# A helical minibinder against a Cryobacterium HEAT repeat protein

The surface covered by this binder was a largely helical face of a HEAT repeat domain-containing protein from Cryobacterium, where exposed aromatic and aliphatic side chains lay among charged ones. All structures and outcomes described here were computed predictions, with no laboratory measurement behind them.

Target sequence: MTHPDIATLLDSEDPLVRAQAVFFESPSLDQIERLLTDSDATVRKMAADLHRDISPEMILRVIDKFPQDIAHFALHATAPEKVLGHRGLSWVGEPDLKRYLDYRKATNIQRGRMYEMWAAAGGGPYTLAELWDSAFGDV

Starting binder, 81 residues: SLLDRLRDLIRRFRAAAQRVSLEDVDERRELFRAIKRARDELRREHESSGYADAYFSDDEDEVLVQADAAIELIELIERSR

Predicted starting complex, target first:
């Protein structure tokens, strides 16, 4: 039996075959950038998960096309400010909180509230966006 | 360390796919349980830490993401059978 090269595996009609290729093979950066916009959501998630050095510009392009994927980039060191809101409190430090609040253009009152909630939550199960919506949503 | 154990389990999973088919149900399920347990233990250890120590390092984040991807891939293979 011949073993297909990575380009053939990544062109498979079966998204499971493509997802396996993302995990087990070593796709080039160009291949990963294509896979970040793959039609299958699992393939996109694995490409994002397994390549942590995706540029902020590429992250924004992916999110423009697939807004539901924004959380896939929450832990990337290069995550744009709008993505920080989807980072869970167990992963969020004070610099990340400040960047998120700057992005939201938070008032001094809102910043104080968010710092209090962040400190009290201790790394609980909430994202910054969930915390923000809980505190200020619909108002 | 838990992180080193998880790295080793992921390495073994990658090696199994290259050397022995992931169709070996017993090996696949054993690796699945081991990876899942180690991931959960690492997360629980961080949940019990003080607030300043709650962050995962970049190395820990990378390994945890790979573990989640491996778990998801194994679940997909199981569903496809």
């Amino acid at each position: 039996m011949t073993h297909p090269d990575i380009a053939t595996l990544l062109d498979s009609e079966d998204p499971l075959v493509r997802a396996q290729a993302v995990f087990f093979e070593s796709p080039s950066l160009d291949q990963i950038e294509r896979l970040l916009t793959d039609s299958d959501a699992t393939v996109r998630k694995m490409a994002a998960d397994l390549h942590r050095d995706i540029s902020p510009e590429m992250i924004l392009r992916v999110i423009d096309k697939f807004p539901q994927d924004i959380a896939h980039f929450a832990l990337h060191a290069t995550a744009p400010e709008k993505v920080l809101g989807h980072r869970g409190l167990s992963w969020v430090g004070e610099p990340d909180l400040k960047r998120y609040l700057d992005y939201r253009k938070a008032t001094n009152i809102q910043r104080g509230r968010m710092y209090e909630m962040w400190a009290a939550a201790g790394g609980g199960p909430y994202t910054l966006a969930e915390l923000w919506d809980s505190a200020f949503g619909d108002v | 360390s838990l992180l080193d154990r998880l790295r080793d389990l992921i390495r073994r999973f990658r090696a199994a796919a290259q050397r022995v088919s992931l169709e070996d149900v017993d090996e696949r399920r054993e690796l699945f349980r081991a990876i899942k347990r180690a991931r959960d233990e690492l997360r629980r250890e961080h949940e019990s830490s003080g607030y300043a120590d709650a962050y995962f390092s970049d190395d820990e984040d990378e390994v945890l993401v790979q573990a989640d991807a491996a778990i998801e891939l194994i679940e997909l293979i199981e569903r496809s059978r």

In the starting model, the binder's first and third helices met at the target's Phe23 and Phe24. Helix 3 also reached target Leu16, Lys45, Asp49 and Leu50, while a binder loop lay near target Trp91. Each mutant was built from the current lead and compared with it.

## Helix 3 and the connecting loops

The first mutant combined Q18L and A70K. The binder's loop residue Gln18 had grazed target Phe24, and Ala70, in helix 3, had rested against target Phe23. Predicted recognition was far poorer, and the pair was dropped. No reliable bound arrangement emerged. A long, charged lysine may have fitted badly against the aromatic ring, but neither change was tested alone.

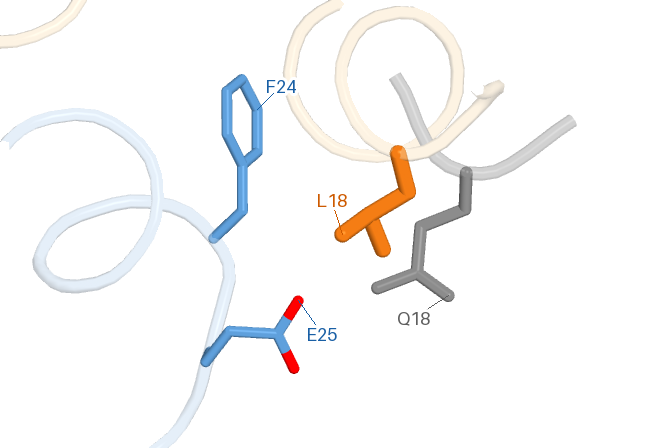
Q18L near target Phe24 and Glu25, with the mutant overlaid on the earlier pose; the old side chain is gray, the new one orange and target residues blue. In every panel, a dashed line is a polar contact in that particular model; the text goes by what most predictions agree on, which may be fewer bonds.

Y51D and A54S altered binder loop residues that lightly touched target Ala119 and Ser90, respectively. The mutant looked about equal in the prediction and was not kept. Asp51 brushed target Gly122 and Ser54 stayed near Ser90, suggesting that these positions contributed little at this stage.

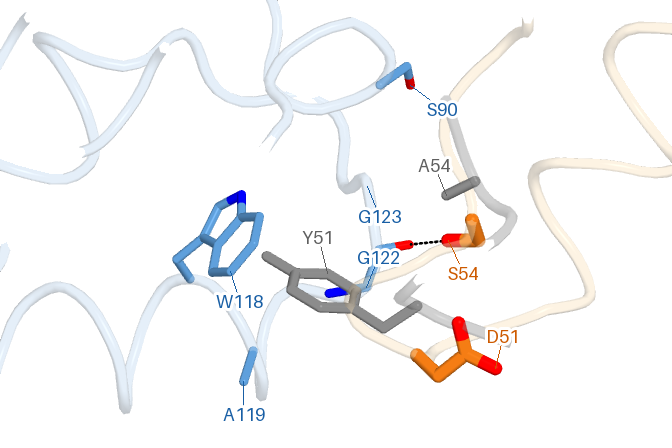
Y51D and A54S with target Ser90, Trp118, Ala119, Gly122 and Gly123.

V65A shortened a helix 3 side chain that lay against target Asp49. It was predicted to stabilize the complex and became the current lead. The binder shifted, leaving Ala65 in light contact with target Asp49, Leu50 and Arg52. Binder Glu47 reached target Ser90, although binder Phe13 lost target Phe24 and binder Asp68 approached the similarly charged Asp49. Removing the branched valine probably let the helix settle differently.

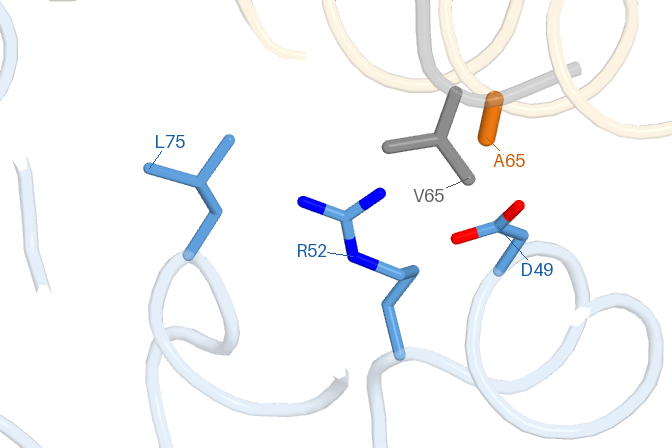
V65A beside target Asp49, Arg52 and Leu75.

## Helix 1 and the following loop

R14Y replaced a helix 1 arginine that contacted target Phe23 and Phe24. Modelled recognition was poorer, so arginine stayed. The tyrosine met Phe23 and Glu25 in a shifted pose, and binder Ala17 lost Phe24. A rigid ring may have followed this surface less well than arginine's flexible chain.

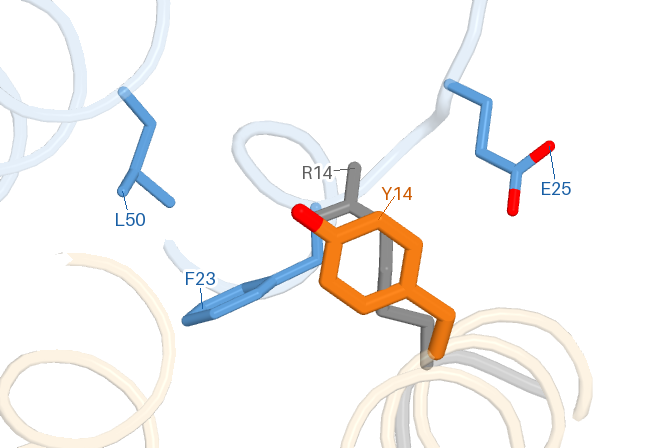
R14Y with target Phe23, Glu25 and Leu50, the old binder overlaid on the new pose.

V20D changed a binder loop residue with no lasting target contact. This mutant looked like a predicted improvement and was carried forward. The aspartate made no lasting contact either, so the contacts did not explain the gain.

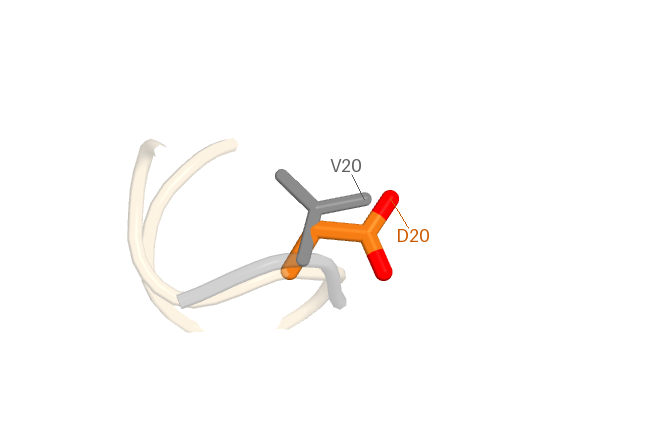
V20D, with no target residue near enough to be drawn.

## The Phe23 patch and the surrounding loops

A69M enlarged a helix 3 residue nestled against target Phe23 and Leu50. The change destabilized the modelled complex and was discarded. Methionine kept both neighbors and added target Met46 and Asp49. Reaching more residues evidently did not ensure a better fit, perhaps because there was little room.

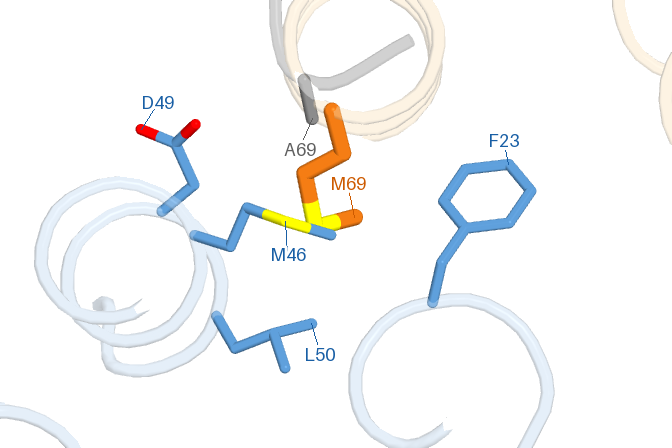
A69M among target Phe23, Met46, Asp49 and Leu50.

F13Y added a hydroxyl to the helix 1 ring that leaned on target Phe23. Recognition was predicted to be much poorer, and phenylalanine was retained. Tyr13 held no persistent target contact, although binder Tyr51 gained target Gly122. The hydroxyl may have been hard to accommodate in a nonpolar setting without a hydrogen-bonding partner.

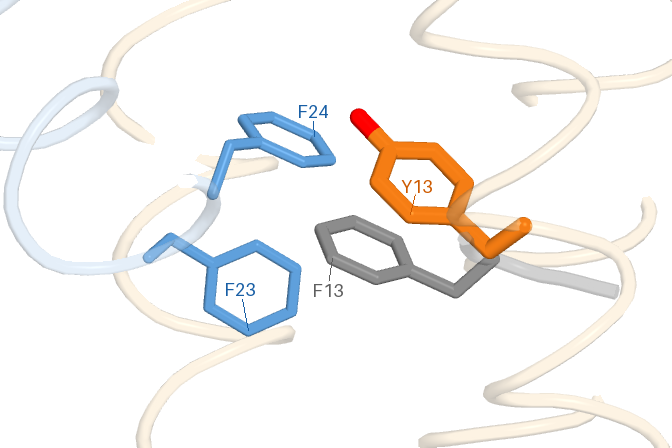
F13Y beside target Phe23 and Phe24.

A52P changed a binder loop alanine that sat against target Trp118. The prediction marked a step backward, and the lead stood. Proline only skimmed target Val92, Gly93 and Glu94. Its ring restricts the backbone and may have steered the loop away from Trp118.

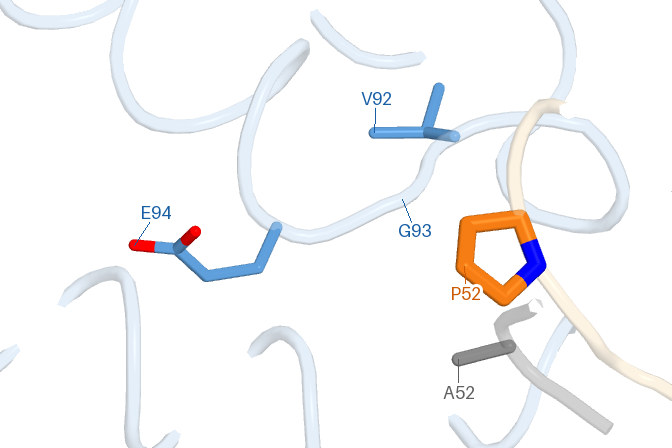
A52P near target Val92, Gly93 and Glu94, the old binder overlaid on the new pose.

L73I moved the branch point of a helix 3 side chain surrounded by target Ala19, Gln20, Phe23 and Met46. Predicted stability was essentially unchanged, and leucine remained. Isoleucine lost Ala19 but kept the others. Elsewhere, binder Phe13 regained target Phe24, while binder Glu72 lost its salt bridge to target Lys45. The site appeared to accept either aliphatic shape.

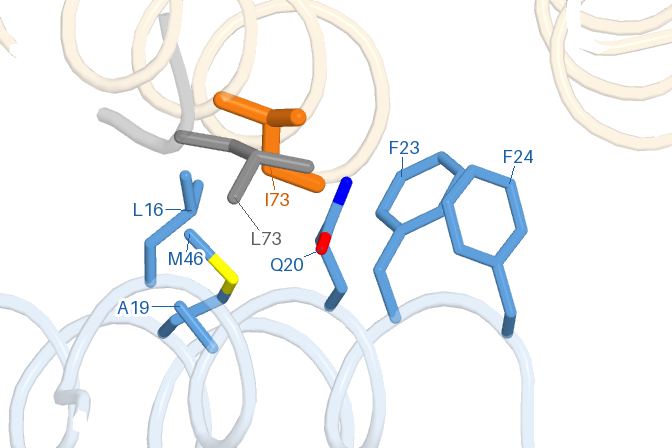
L73I among target Leu16, Ala19, Gln20, Phe23, Phe24 and Met46.

A17G and F56Y came together. Binder Ala17, in helix 1, had contacted target Phe24, and the loop residue Phe56 had contacted target Trp91. Computed recognition was better, and both changes entered the lead. Gly17 only grazed Phe24, and Tyr56 had no consistent contact in this model. However, binder Phe13 and Leu22 now met Phe24, and binder Glu60 met Trp91. The benefit may have come from this repacking, though it could not be assigned to either change.

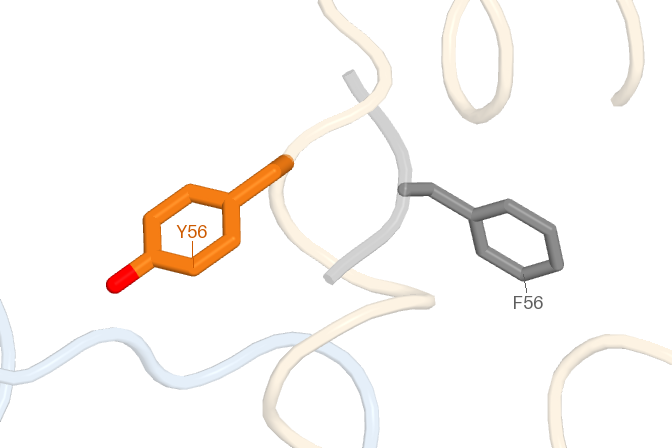
F56Y, with the old binder overlaid on the new pose and no target residue near enough to be drawn.

## Helix 2

R28M replaced a helix 2 arginine that had no stable contact with the target. The mutant looked like a large step backward in the prediction and was rejected. Met28 also stayed clear of the target. Binder Gln18 gained a hydrogen bond to the backbone of target Phe24, but binder His46 lost its hold on target Ser90 and Trp91. The effect was presumably indirect, perhaps through the binder's own fold.

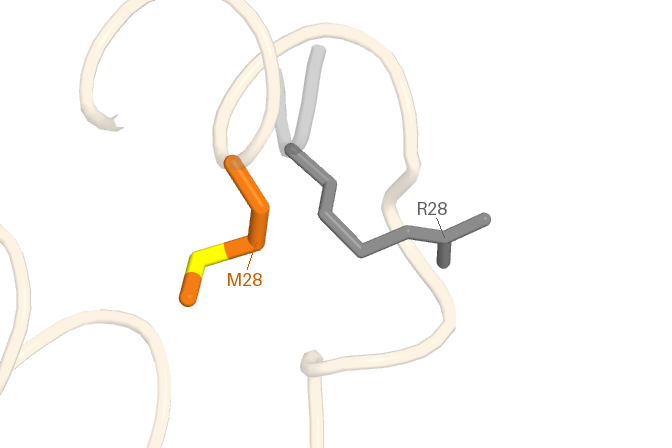
R28M, with no target residue near enough to be drawn.

## Along helix 3 and the loop before it

L73H put histidine where binder Leu73 touched target Ala19, Gln20, Phe23, Phe24 and Met46. It was predicted to destabilize the complex severely, so leucine stayed. No dependable pose was found. Since isoleucine had been tolerated, this mostly hydrophobic site probably could not accommodate a flat, polar ring.

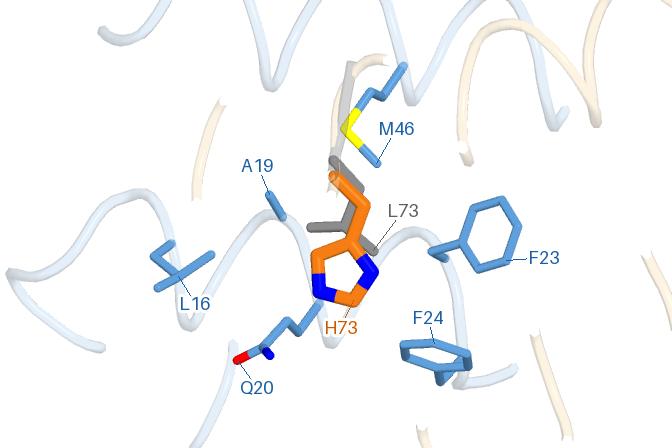
L73H among target Leu16, Ala19, Gln20, Phe23, Phe24 and Met46, the mutant overlaid on the earlier pose.

E72N changed a helix 3 glutamate that by then lay against target Thr42. Predicted recognition improved, and this mutant became the current lead. Asn72 rested against target Met46 instead. A shorter, neutral side chain may have suited a spot near both that methionine and the target's acidic Asp49.

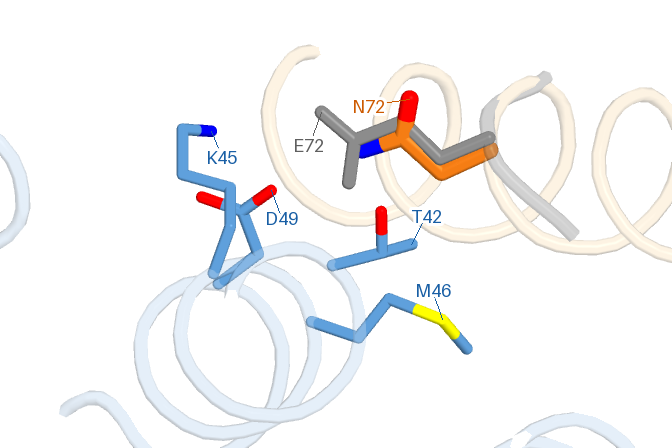
E72N with target Thr42, Lys45, Met46 and Asp49.

Y51L was paired with I77W. The binder's loop residue Tyr51 now hydrogen-bonded to the backbone of target Trp118, Ala119 and Ala120, while Ile77, in helix 3, touched target Leu16. The mutant looked far worse in the prediction and was set aside. Trp77 still met Leu16, but the pose shifted, Leu51 lay against target Tyr115, and binder His46 lost target Ser90 and Trp91. Leucine's side chain cannot form hydrogen bonds, which may have mattered now that Tyr51 was engaged. The bulk of tryptophan could equally have been responsible.

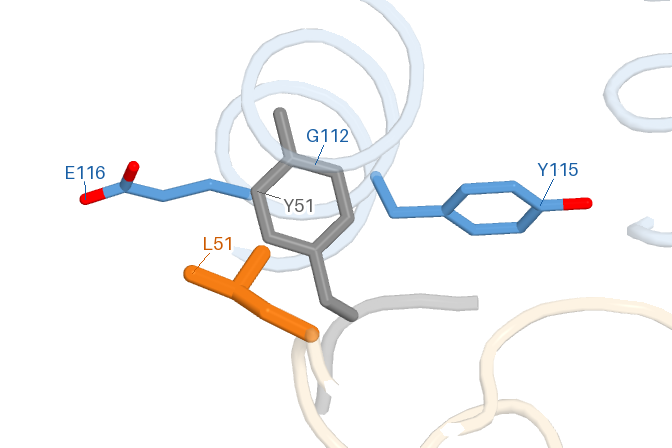
Y51L near target Gly112, Tyr115 and Glu116, the old binder overlaid on the new pose.

L76F enlarged a helix 3 residue in contact with target Leu16. Modelled stability stayed about level, and the change was not adopted. The ring kept Leu16 and also reached target Pro15, Ala19, Asp40 and Thr42. This edge of the interface seemed to have room for bulk without rewarding it.

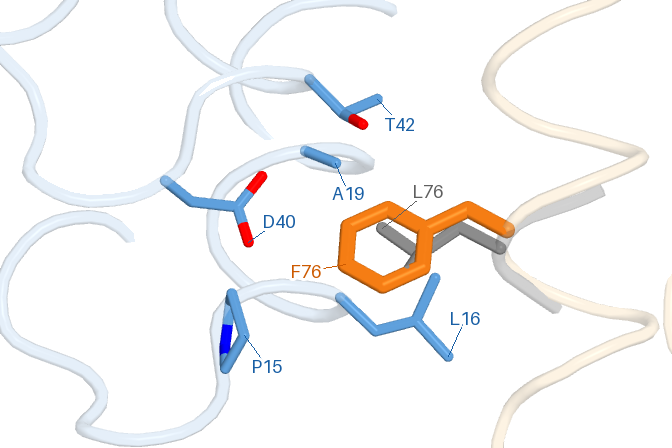
L76F with target Pro15, Leu16, Ala19, Asp40 and Thr42.

A69L changed the helix 3 alanine still seated against target Phe23 and Leu50. Predicted recognition was far poorer, and alanine was kept. Like methionine, leucine added target Met46 and Asp49. Meanwhile, binder Asp61 lost its salt bridge to target Arg52, binder Glu60 lost target Trp91, and binder His46 no longer nestled against target Ser90. Both larger side chains probably crowded the site, with branched leucine less able to bend aside.

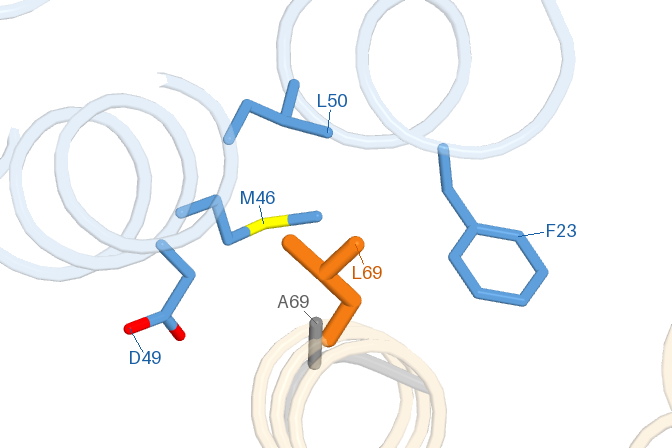
A69L among target Phe23, Met46, Asp49 and Leu50.

## What the target surface favored

The best design carried A17G, V20D, F56Y, V65A and E72N. It was predicted to be far better than the start, with a confidently modelled interface.

Final binder: SLLDRLRDLIRRFRAAGQRDSLEDVDERRELFRAIKRARDELRREHESSGYADAYYSDDEDEVLAQADAAINLIELIERSR

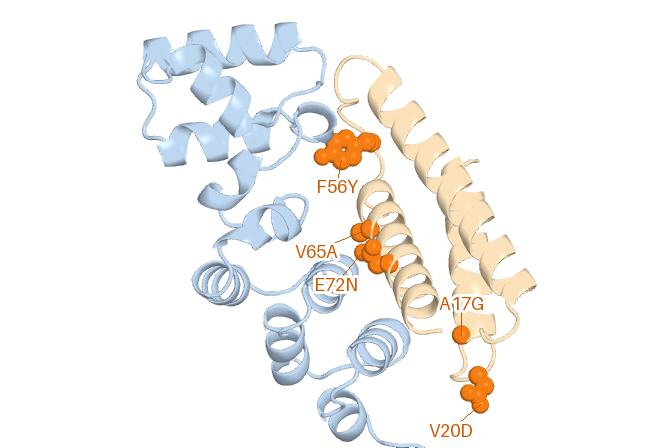
The final complex, with the target pale blue, the binder pale orange and side chains that differ from the start as orange spheres.

The predictions favored a close nonpolar fit around target Phe23 and Phe24. On the binder, that meant phenylalanine at 13, arginine over tyrosine at 14, and leucine or isoleucine at 73. Along helix 3, they favored small alanines at 65 and 69 and neutral asparagine at 72. Alanine also remained at 70, although its replacement was tested only in a pair. Position 76 accepted leucine or phenylalanine beside target Leu16.

Across the interface, binder His46, Tyr51 and Tyr56 hydrogen-bonded to the target backbone in the final model, at Ser90, residues 118 to 120 and Trp91, respectively. Binder Asp61 paired with target Arg52. None of these binder residues was changed alone, so their individual importance remained uncertain. Away from direct contact, the predictions preferred aspartate at binder position 20 and arginine at 28.

The changes they disfavored included polar rings at binder positions 13 and 73, bulk at 69 and proline at 52. On this surface, a snug side chain was generally a better predicted choice than one that simply reached more of the target.